# Side-chain replacements in a minibinder for a Nocardioides PTS protein

The target was the putative PTS system fructose-specific EIIA component from Nocardioides, or possibly one domain of it.

Target sequence: MTDEQQPVTTPDLVDLHCEATDQSTVVDALLGLLEGAGRLRDADACRTDLMAREAIGSTVIPGGVAIPHARTAGVDVPTVAVLRLSEPVAWSAGAGPVDVVLGLFTPAGDSDGYLKLLAALTRSVVARLPRDLRDAGSAREAAAMVQRGVGKL

Starting binder sequence: MSEEEFIEFLFKALKRALKSPNPEEFEEVVEELRKEAKRLRKKYEKSDDPEIKRKIRKQLRQIAAVLLELQEIFGEEDEELIEEVKKLQQ

The predicted pose of the binder on its target:
Amino acid sequence: MTDEQQPVTTPDLVDLHCEATDQSTVVDALLGLLEGAGRLRDADACRTDLMAREAIGSTVIPGGVAIPHARTAGVDVPTVAVLRLSEPVAWSAGAGPVDVVLGLFTPAGDSDGYLKLLAALTRSVVARLPRDLRDAGSAREAAAMVQRGVGKL
Amino acid sequence: MSEEEFIEFLFKALKRALKSPNPEEFEEVVEELRKEAKRLRKKYEKSDDPEIKRKIRKQLRQIAAVLLELQEIFGEEDEELIEEVKKLQQ
């Protein structure tokens, strides 16, 4: 990592044994990862913006994955938090179930960076990333997989 | 259309193109994005408002970003569309 850049995902942003049981507690778990990794400026802003975006249209992708995402004043740097759930969880609007969740949070006002990361992450999810994350043996391994998928390595 | 609504439009296009092994659906999404880029380019050329031009230029860059990600799946590039978008950025 360069002195002025932060990777979008680090091992501190990964929980491979998450026991959340519904969408609300999944969001709590994502925010907990952001806080523990020093990425969370404002939890209420992140939650509000993420849920407002989800209300426009579900972020579930076939194959058991959700990519909740938002531009938000609640973070200062682009961040992807990774959850592998112990049990599949129902998602919004009858979508799901999902057992892999990739939360994308990008600073407010960075529309171009936000879309580029979202597009790269979505392409990775449609390809091999979910299978690889389900087989991952460590947070370090999972973080490296995601970082390679979005082109920040 | 708000900035967030435009990004949602692009995400839906991306999901539609990527969710199916159906080549016809993939090509329909790519064509839809190319058509929107052409519409925006014409609007850019007709507008005298610098704020509108700036917004359109951003939207065209965003469409190009999605098209590039979609081309990674095919292993081919849509050079004609990308070149047309880049001309508006000059």
């Amino acid at each position: 990592m360069t002195d002025e850049q932060q990777p979008v995902t680090t091992p501190d942003l990964v929980d491979l044994h998450c026991e959340a049981t519904d969408q609300s507690t999944v969001v709590d778990a994502l925010l907990g990862l952001l806080e523990g990794a020093g990425r969370l400026r404002d939890a209420d802003a992140c939650r509000t913006d993420l849920m407002a975006r989800e209300a426009i249209g579900s972020t579930v992708i076939p194959g058991g994955v959700a990519i909740p995402h938002a531009r938000t004043a609640g973070v200062d740097v682009p961040t992807v938090a990774v959850l592998r759930l112990s049990e599949p969880v129902a998602w919004s609007a009858g979508a799901g179930p999902v057992d892999v969740v990739l939360g994308l949070f990008t600073p407010a006002g960075d529309s171009d960076g936000y879309l580029k990361l979202l597009a790269a992450l979505t392409r990775s999810v449609v390809a091999r990333l979910p299978r690889d994350l389900r087989d991952a043996g460590s947070a370090r391994e999972a973080a490296a997989m995601v970082q390679r998928g979005v082109g920040k390595l | 259309m708000s900035e967030e609504e435009f990004i949602e439009f692009l995400f839906k296009a991306l999901k539609r193109a990527l969710k199916s092994p159906n080549p016809e659906e993939f090509e329909e999404v790519v064509e839809e994005l190319r058509k929107e880029a052409k519409r925006l380019r014409k609007k850019y050329e007709k507008s005298d408002d610098p704020e509108i031009k700036r917004k359109i230029r951003k939207q065209l860059r965003q469409i190009a970003a999605v098209l590039l990600e979609l081309q990674e799946i095919f292993g081919e590039e849509d050079e004609e569309l990308i070149e047309e978008v880049k001309k508006l950025q000059q």

All structures and binding changes here were predicted by computer, not measured in the lab.

## Helix 1 of the binder

The first candidate was I7V, at a binder isoleucine that rested against target Y114 and L115. Scoring it suggested much better binding, and it became the running best. Valine kept both contacts, while binder E4 and E8 settled against target R53, and E8 against G57. Binder E3 lost a hydrogen bond to target S111, and E4 a salt bridge to R71. Removing one carbon probably let the helix seat closer to R53.

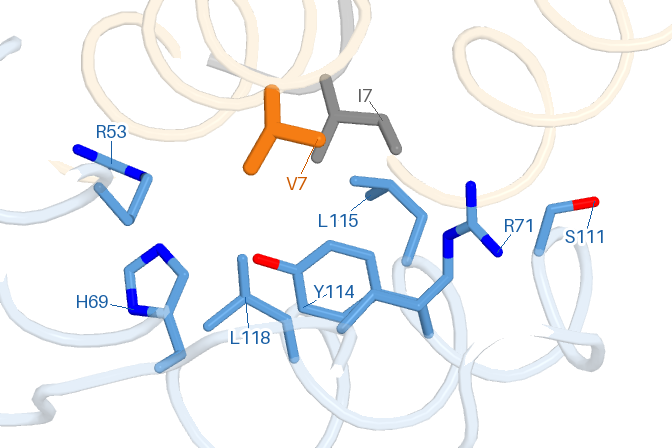
I7V near target R53, Y114 and L115, with the old side chain gray, the new one orange and target residues blue. The close-ups each come from a single predicted structure, whose polar contacts are dashed; the discussion ignores those that don't recur across predictions.

F11D replaced a binder ring that lay against target T59, I61, H69 and L118. Introduced into the running best, it produced a large predicted loss in binding and was dropped. No reliable binding arrangement emerged. A small, charged aspartate was presumably a poor substitute for phenylalanine on this largely nonpolar patch.

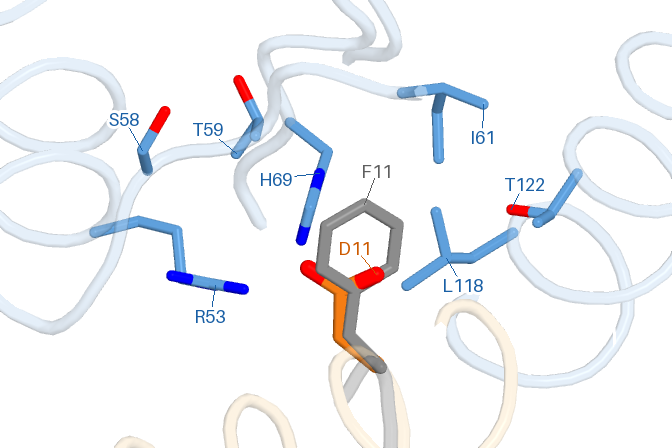
F11D laid onto the earlier design's pose, among target T59, I61, H69 and L118.

K19N and S20T came together, at the end of binder helix 1 and in the following loop, where neither residue held a lasting target contact. The predicted verdict was improvement, and both were carried forward. N19 reached target P62 and V126, while T20 stayed clear. The added contacts may have helped, but neither replacement was tried alone.

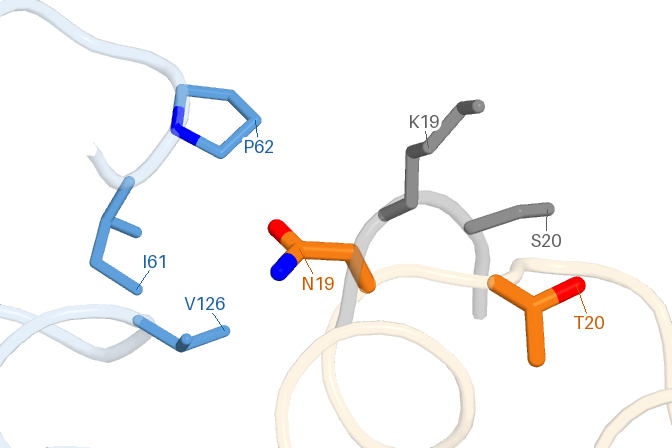
K19N and S20T, with target I61, P62 and V126.

V7I restored the starting residue where binder valine now touched target R53, Y114 and L115. On a quick computed pass it seemed to hurt binding badly, so valine stayed. Isoleucine held only Y114. Binder E3 and E4 regained their bonds to target S111 and R71, while contacts with target I56 and G57 disappeared. This largely reversed the earlier rearrangement, supporting the idea that size here governed how the helix sat.

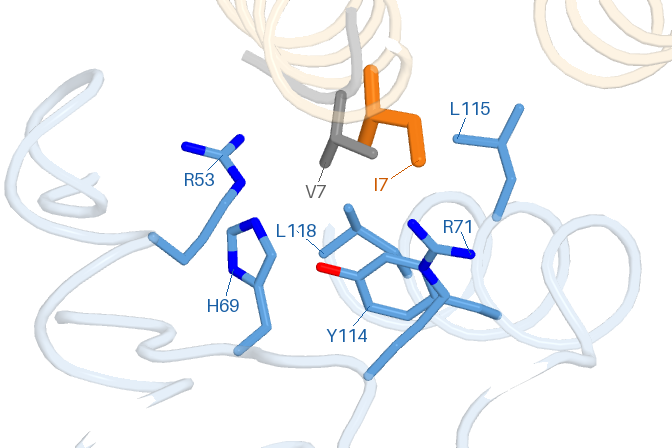
V7I beside target R53, Y114 and L115.

V7Y put an aromatic ring at the same binder site, against target R53, Y114 and L115. Scoring suggested much poorer binding, and it was set aside. Tyrosine touched target R71 and Y114 and hydrogen-bonded to S111, but binder E5 and E8 lost packing against target R53, I56 and G57. As with isoleucine, extra bulk appeared to cost more than the new interactions repaid.

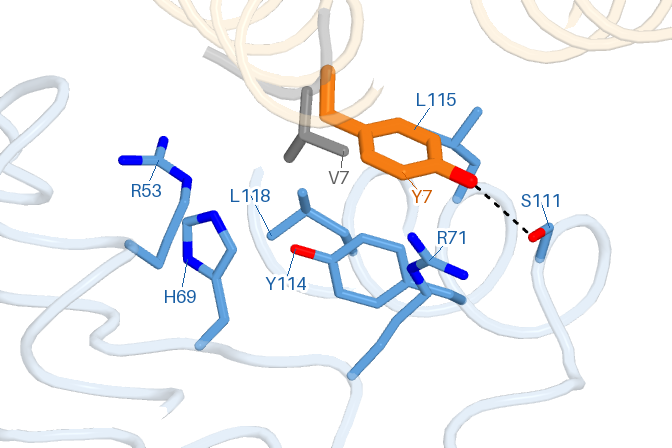
V7Y with target R71, S111, Y114 and L115.

E8S shortened a binder glutamate that formed a salt bridge with target R53 and leaned on I56 and G57. It produced essentially no net change in predicted binding and was not kept. Serine only grazed those three residues, while binder E4 gained contact with target Y114. The salt bridge was apparently dispensable here, perhaps because water competes well for charges at an interface edge.

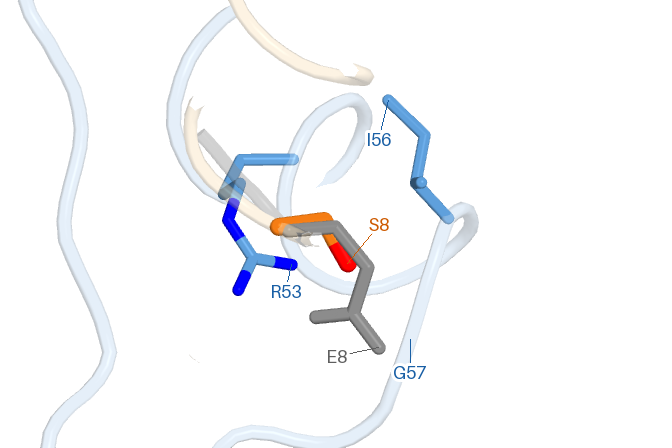
E8S next to target R53, I56 and G57.

## Helix 3 and the charged contacts

R61N and Q62I altered adjacent residues in binder helix 3: R61 formed a salt bridge with target D112, and Q62 lay against target L115. The computed verdict was severe impairment, and both were discarded. The binder could no longer be placed with confidence. Losing the charge pair or adding a branched side chain could each have contributed; this candidate could not separate them.

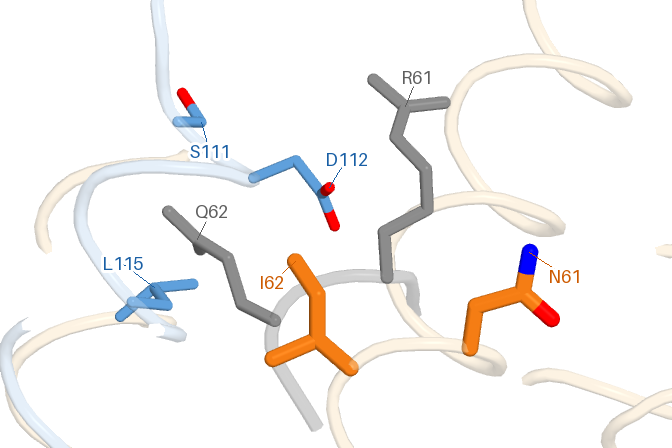
R61N and Q62I near target S111, D112 and L115.

The next candidate combined E8D with K58R. Binder E8 touched target R53, I56 and G57, while binder K58 rested on target S111, near the similarly positive R71. The pair seemed to help predicted binding and joined the running best. D8 kept the R53 salt bridge and the I56 contact but lost G57, and R58 had the same neighbors as lysine. Binder E4 gained target Y114, while binder N19 left target P62. A shorter acid may have fitted more snugly, though the gain could not be assigned to either replacement.

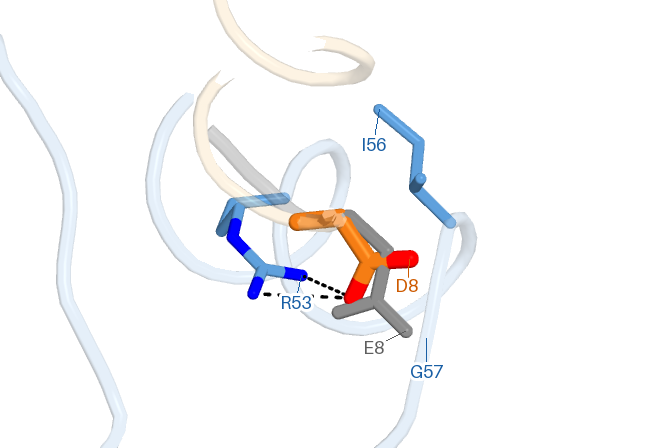
E8D beside target R53, I56 and G57.

## The middle of helix 1 and the outer surface

F11D was paired with K15M. Binder F11 covered target T59, I61, H69 and L118, and binder K15 touched target I61 and hydrogen-bonded to the V60 backbone. Scoring suggested far poorer binding, so neither was kept. The binder shifted, with D11 forming a salt bridge to target R53 and hydrogen bonds to H69 and Y114. M15 lay against target H69 and L118, and binder E4 traded R53 for R71. Methionine apparently could not make up for the missing ring.

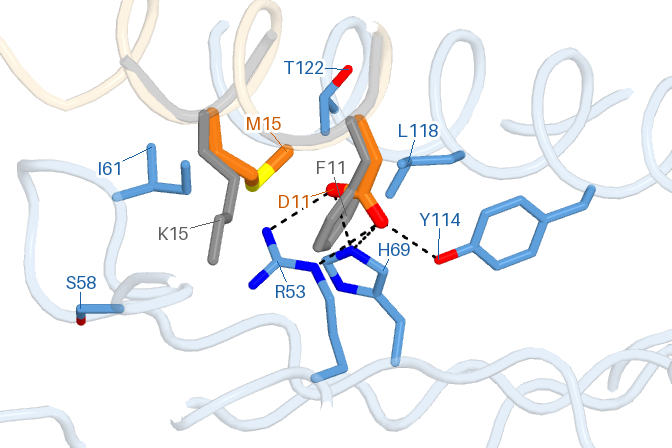
F11D and K15M, with the old binder laid onto the new pose near target R53, H69, Y114 and L118.

K12V and Q90N changed a helix 1 residue and the binder's last residue, neither in regular contact with the target. Together they left predicted binding about where it had been and were not adopted. The new side chains also stayed away from the target, which probably explained the indifference.

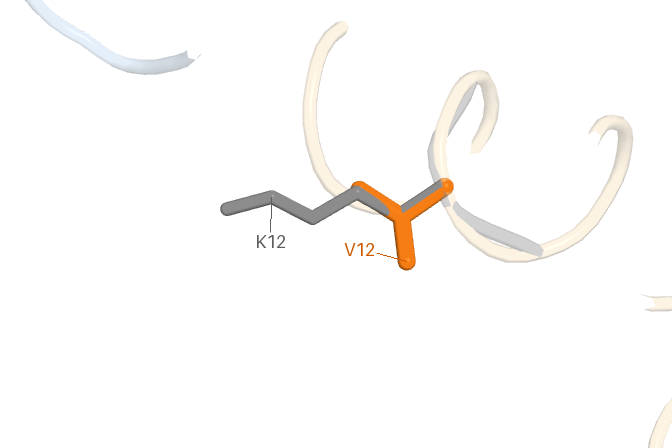
K12V, with no target residue close enough to be drawn.

F11D was then tried alone in the updated running best, where the binder ring still met target T59, I61, H69 and L118. The predicted verdict was strong impairment, and phenylalanine stayed. In a displaced pose, D11 again bonded to target R53, H69 and Y114, while binder E4 lost its R53 salt bridge. These polar bonds seemed unable to replace the ring's broad packing.

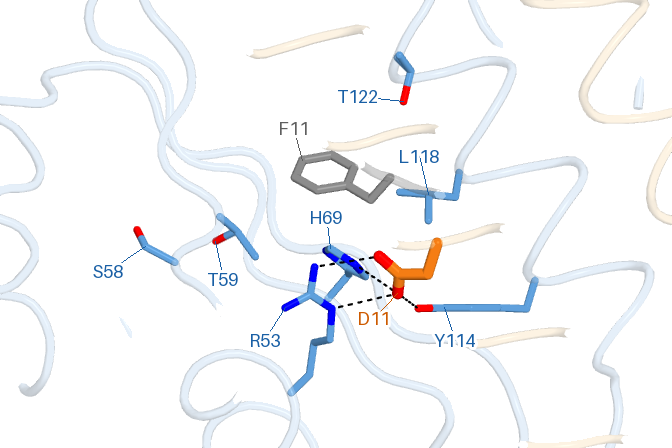
F11D among target R53, T59, H69, Y114 and L118.

K12V returned alongside L14F. Binder K12 had no stable target partner, whereas binder L14 sat against target A119 and T122. A quick computed pass indicated much weaker binding, and the pair was dropped. F14 touched the same two residues, but binder E4 lost its links to target R53 and Y114 and paired with R71. Since K12V had appeared in a neutral candidate, L14F was the likelier cause, its ring perhaps too bulky to lie close to the target helix.

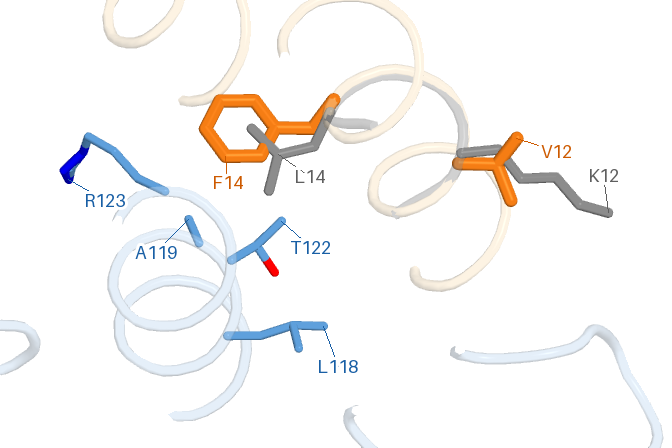
L14F and K12V, with target L118, A119, T122 and R123.

## Helix 3 and the interface rim

Q62I was tested by itself, replacing the binder glutamine that touched target L115. Scoring suggested much poorer binding, and it was rejected. No dependable pose was found, so this replacement could do serious damage without R61N. Although isoleucine might seem a natural partner for leucine, its branch near the backbone may have fitted poorly where flexible glutamine had been accommodated.

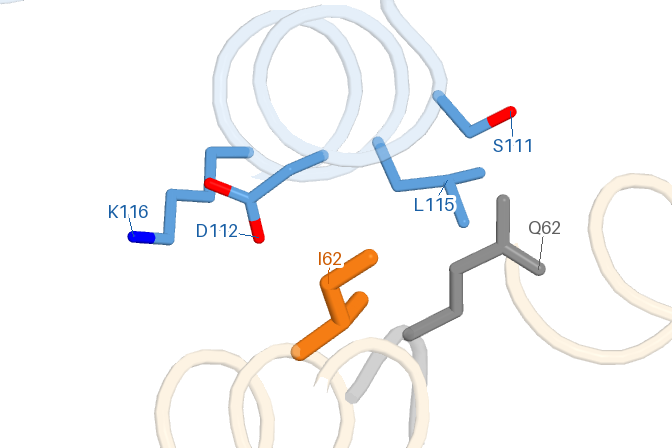
Q62I near target D112, L115 and K116.

S2N changed a serine near the binder's N-terminus that had no persistent target contact. Introduced into the running best, it made no real difference to predicted binding and was left out. Asparagine just brushed target I56, probably too lightly to matter.

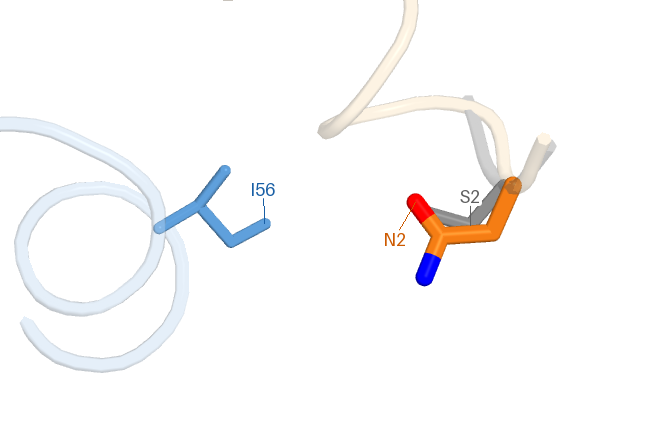
S2N with target I56.

D8Q replaced the binder aspartate that touched target I56 and formed a salt bridge with R53. The predicted verdict was impairment, so aspartate remained. Glutamine hydrogen-bonded to target R53 and touched I56 and G57. Lost charge alone was an incomplete explanation, since serine had earlier matched glutamate. A long side chain without the compensating charge may have been the poorer combination.

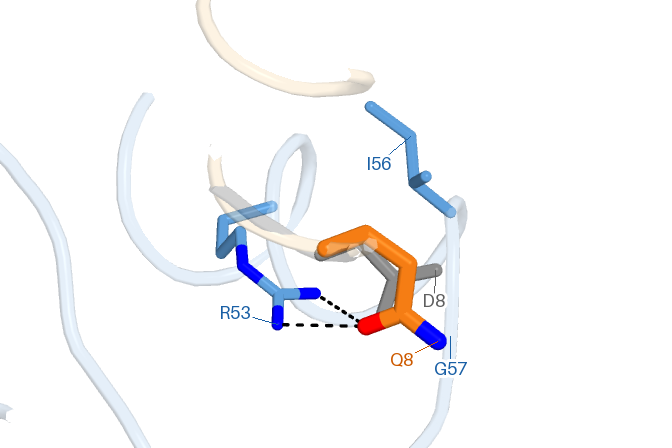
D8Q beside target R53, I56 and G57.

E24K and E69T came together. Binder E24, in helix 2, lay clear of the target, while binder E69, in helix 3, touched target A119 and A120 and formed a salt bridge with R123. The pair seemed binding-neutral in the prediction and was not retained. K24 remained uninvolved, and T69 kept contact with target A119 and R123 but lost A120 and the salt bridge. That charge pair therefore appeared nonessential.

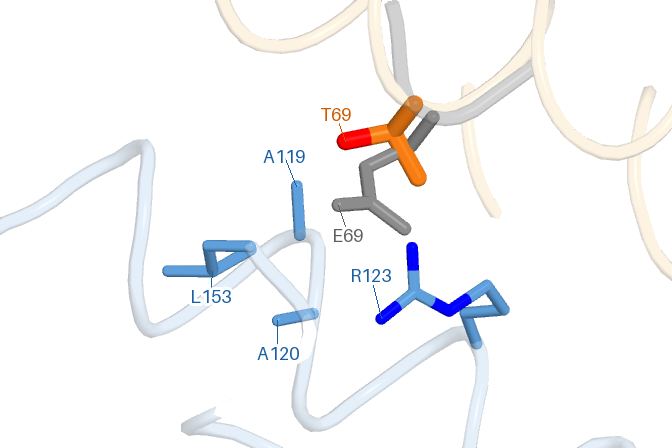
E69T near target A119, A120 and R123.

F11D was combined with A65L. Binder F11 occupied the patch of target T59, I61, H69 and L118, and binder A65 touched target K116. Scoring suggested far poorer binding, and both were discarded. The pose moved, D11 made polar bonds to target R53, H69 and Y114, and L65 met target D112 instead of K116. F11D alone had caused a comparable predicted loss, so the effect of A65L remained unknown.

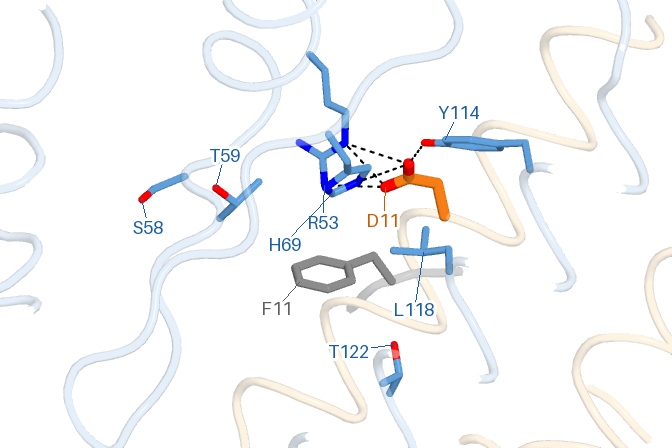
F11D with target R53, H69, Y114 and L118.

## The assembled interface

The overall best design carried I7V, E8D, K19N, S20T and K58R. Its interface was confidently modelled, and it was predicted to bind far better than the start.

Final binder sequence: MSEEEFVDFLFKALKRALNTPNPEEFEEVVEELRKEAKRLRKKYEKSDDPEIKRKIRRQLRQIAAVLLELQEIFGEEDEELIEEVKKLQQ

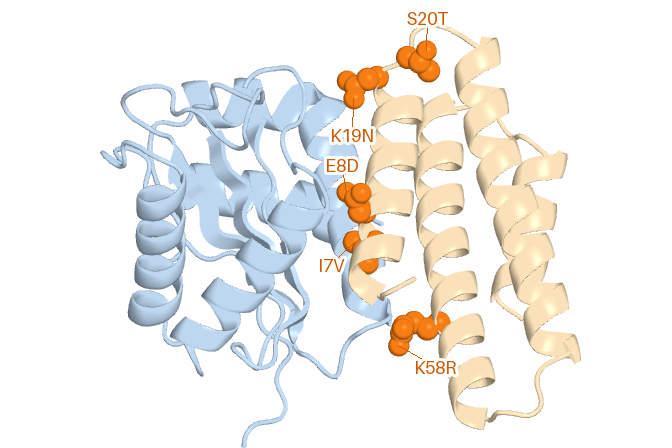
The whole final complex, with the target pale blue, the binder pale orange and side chains that differ from the start as orange spheres.

The predictions favored a closely seated helix 1 with carefully sized nonpolar side chains. At binder position 7, against target Y114 and L115, they preferred small valine to isoleucine or tyrosine. At position 11 they favored phenylalanine over target T59, I61, H69 and L118, and every candidate with aspartate there fared much worse. Leucine at position 14, facing target A119 and T122, looked safer than a ring. In helix 3, they favored glutamine at position 62 beside target L115, with isoleucine to be avoided.

Around this core, the favored design paired binder E4 and D8 with target R53, and binder R61 with target D112, though none of these bridges was shown to be essential. Binder position 8 tolerated serine but did worse with glutamine than aspartate, and position 69 appeared to tolerate losing its charge. N19, T20 and R58 were supported only as parts of paired replacements. Overall, the predictions favored preserving the core's fit over adding bulk or trading its packing for polar bonds.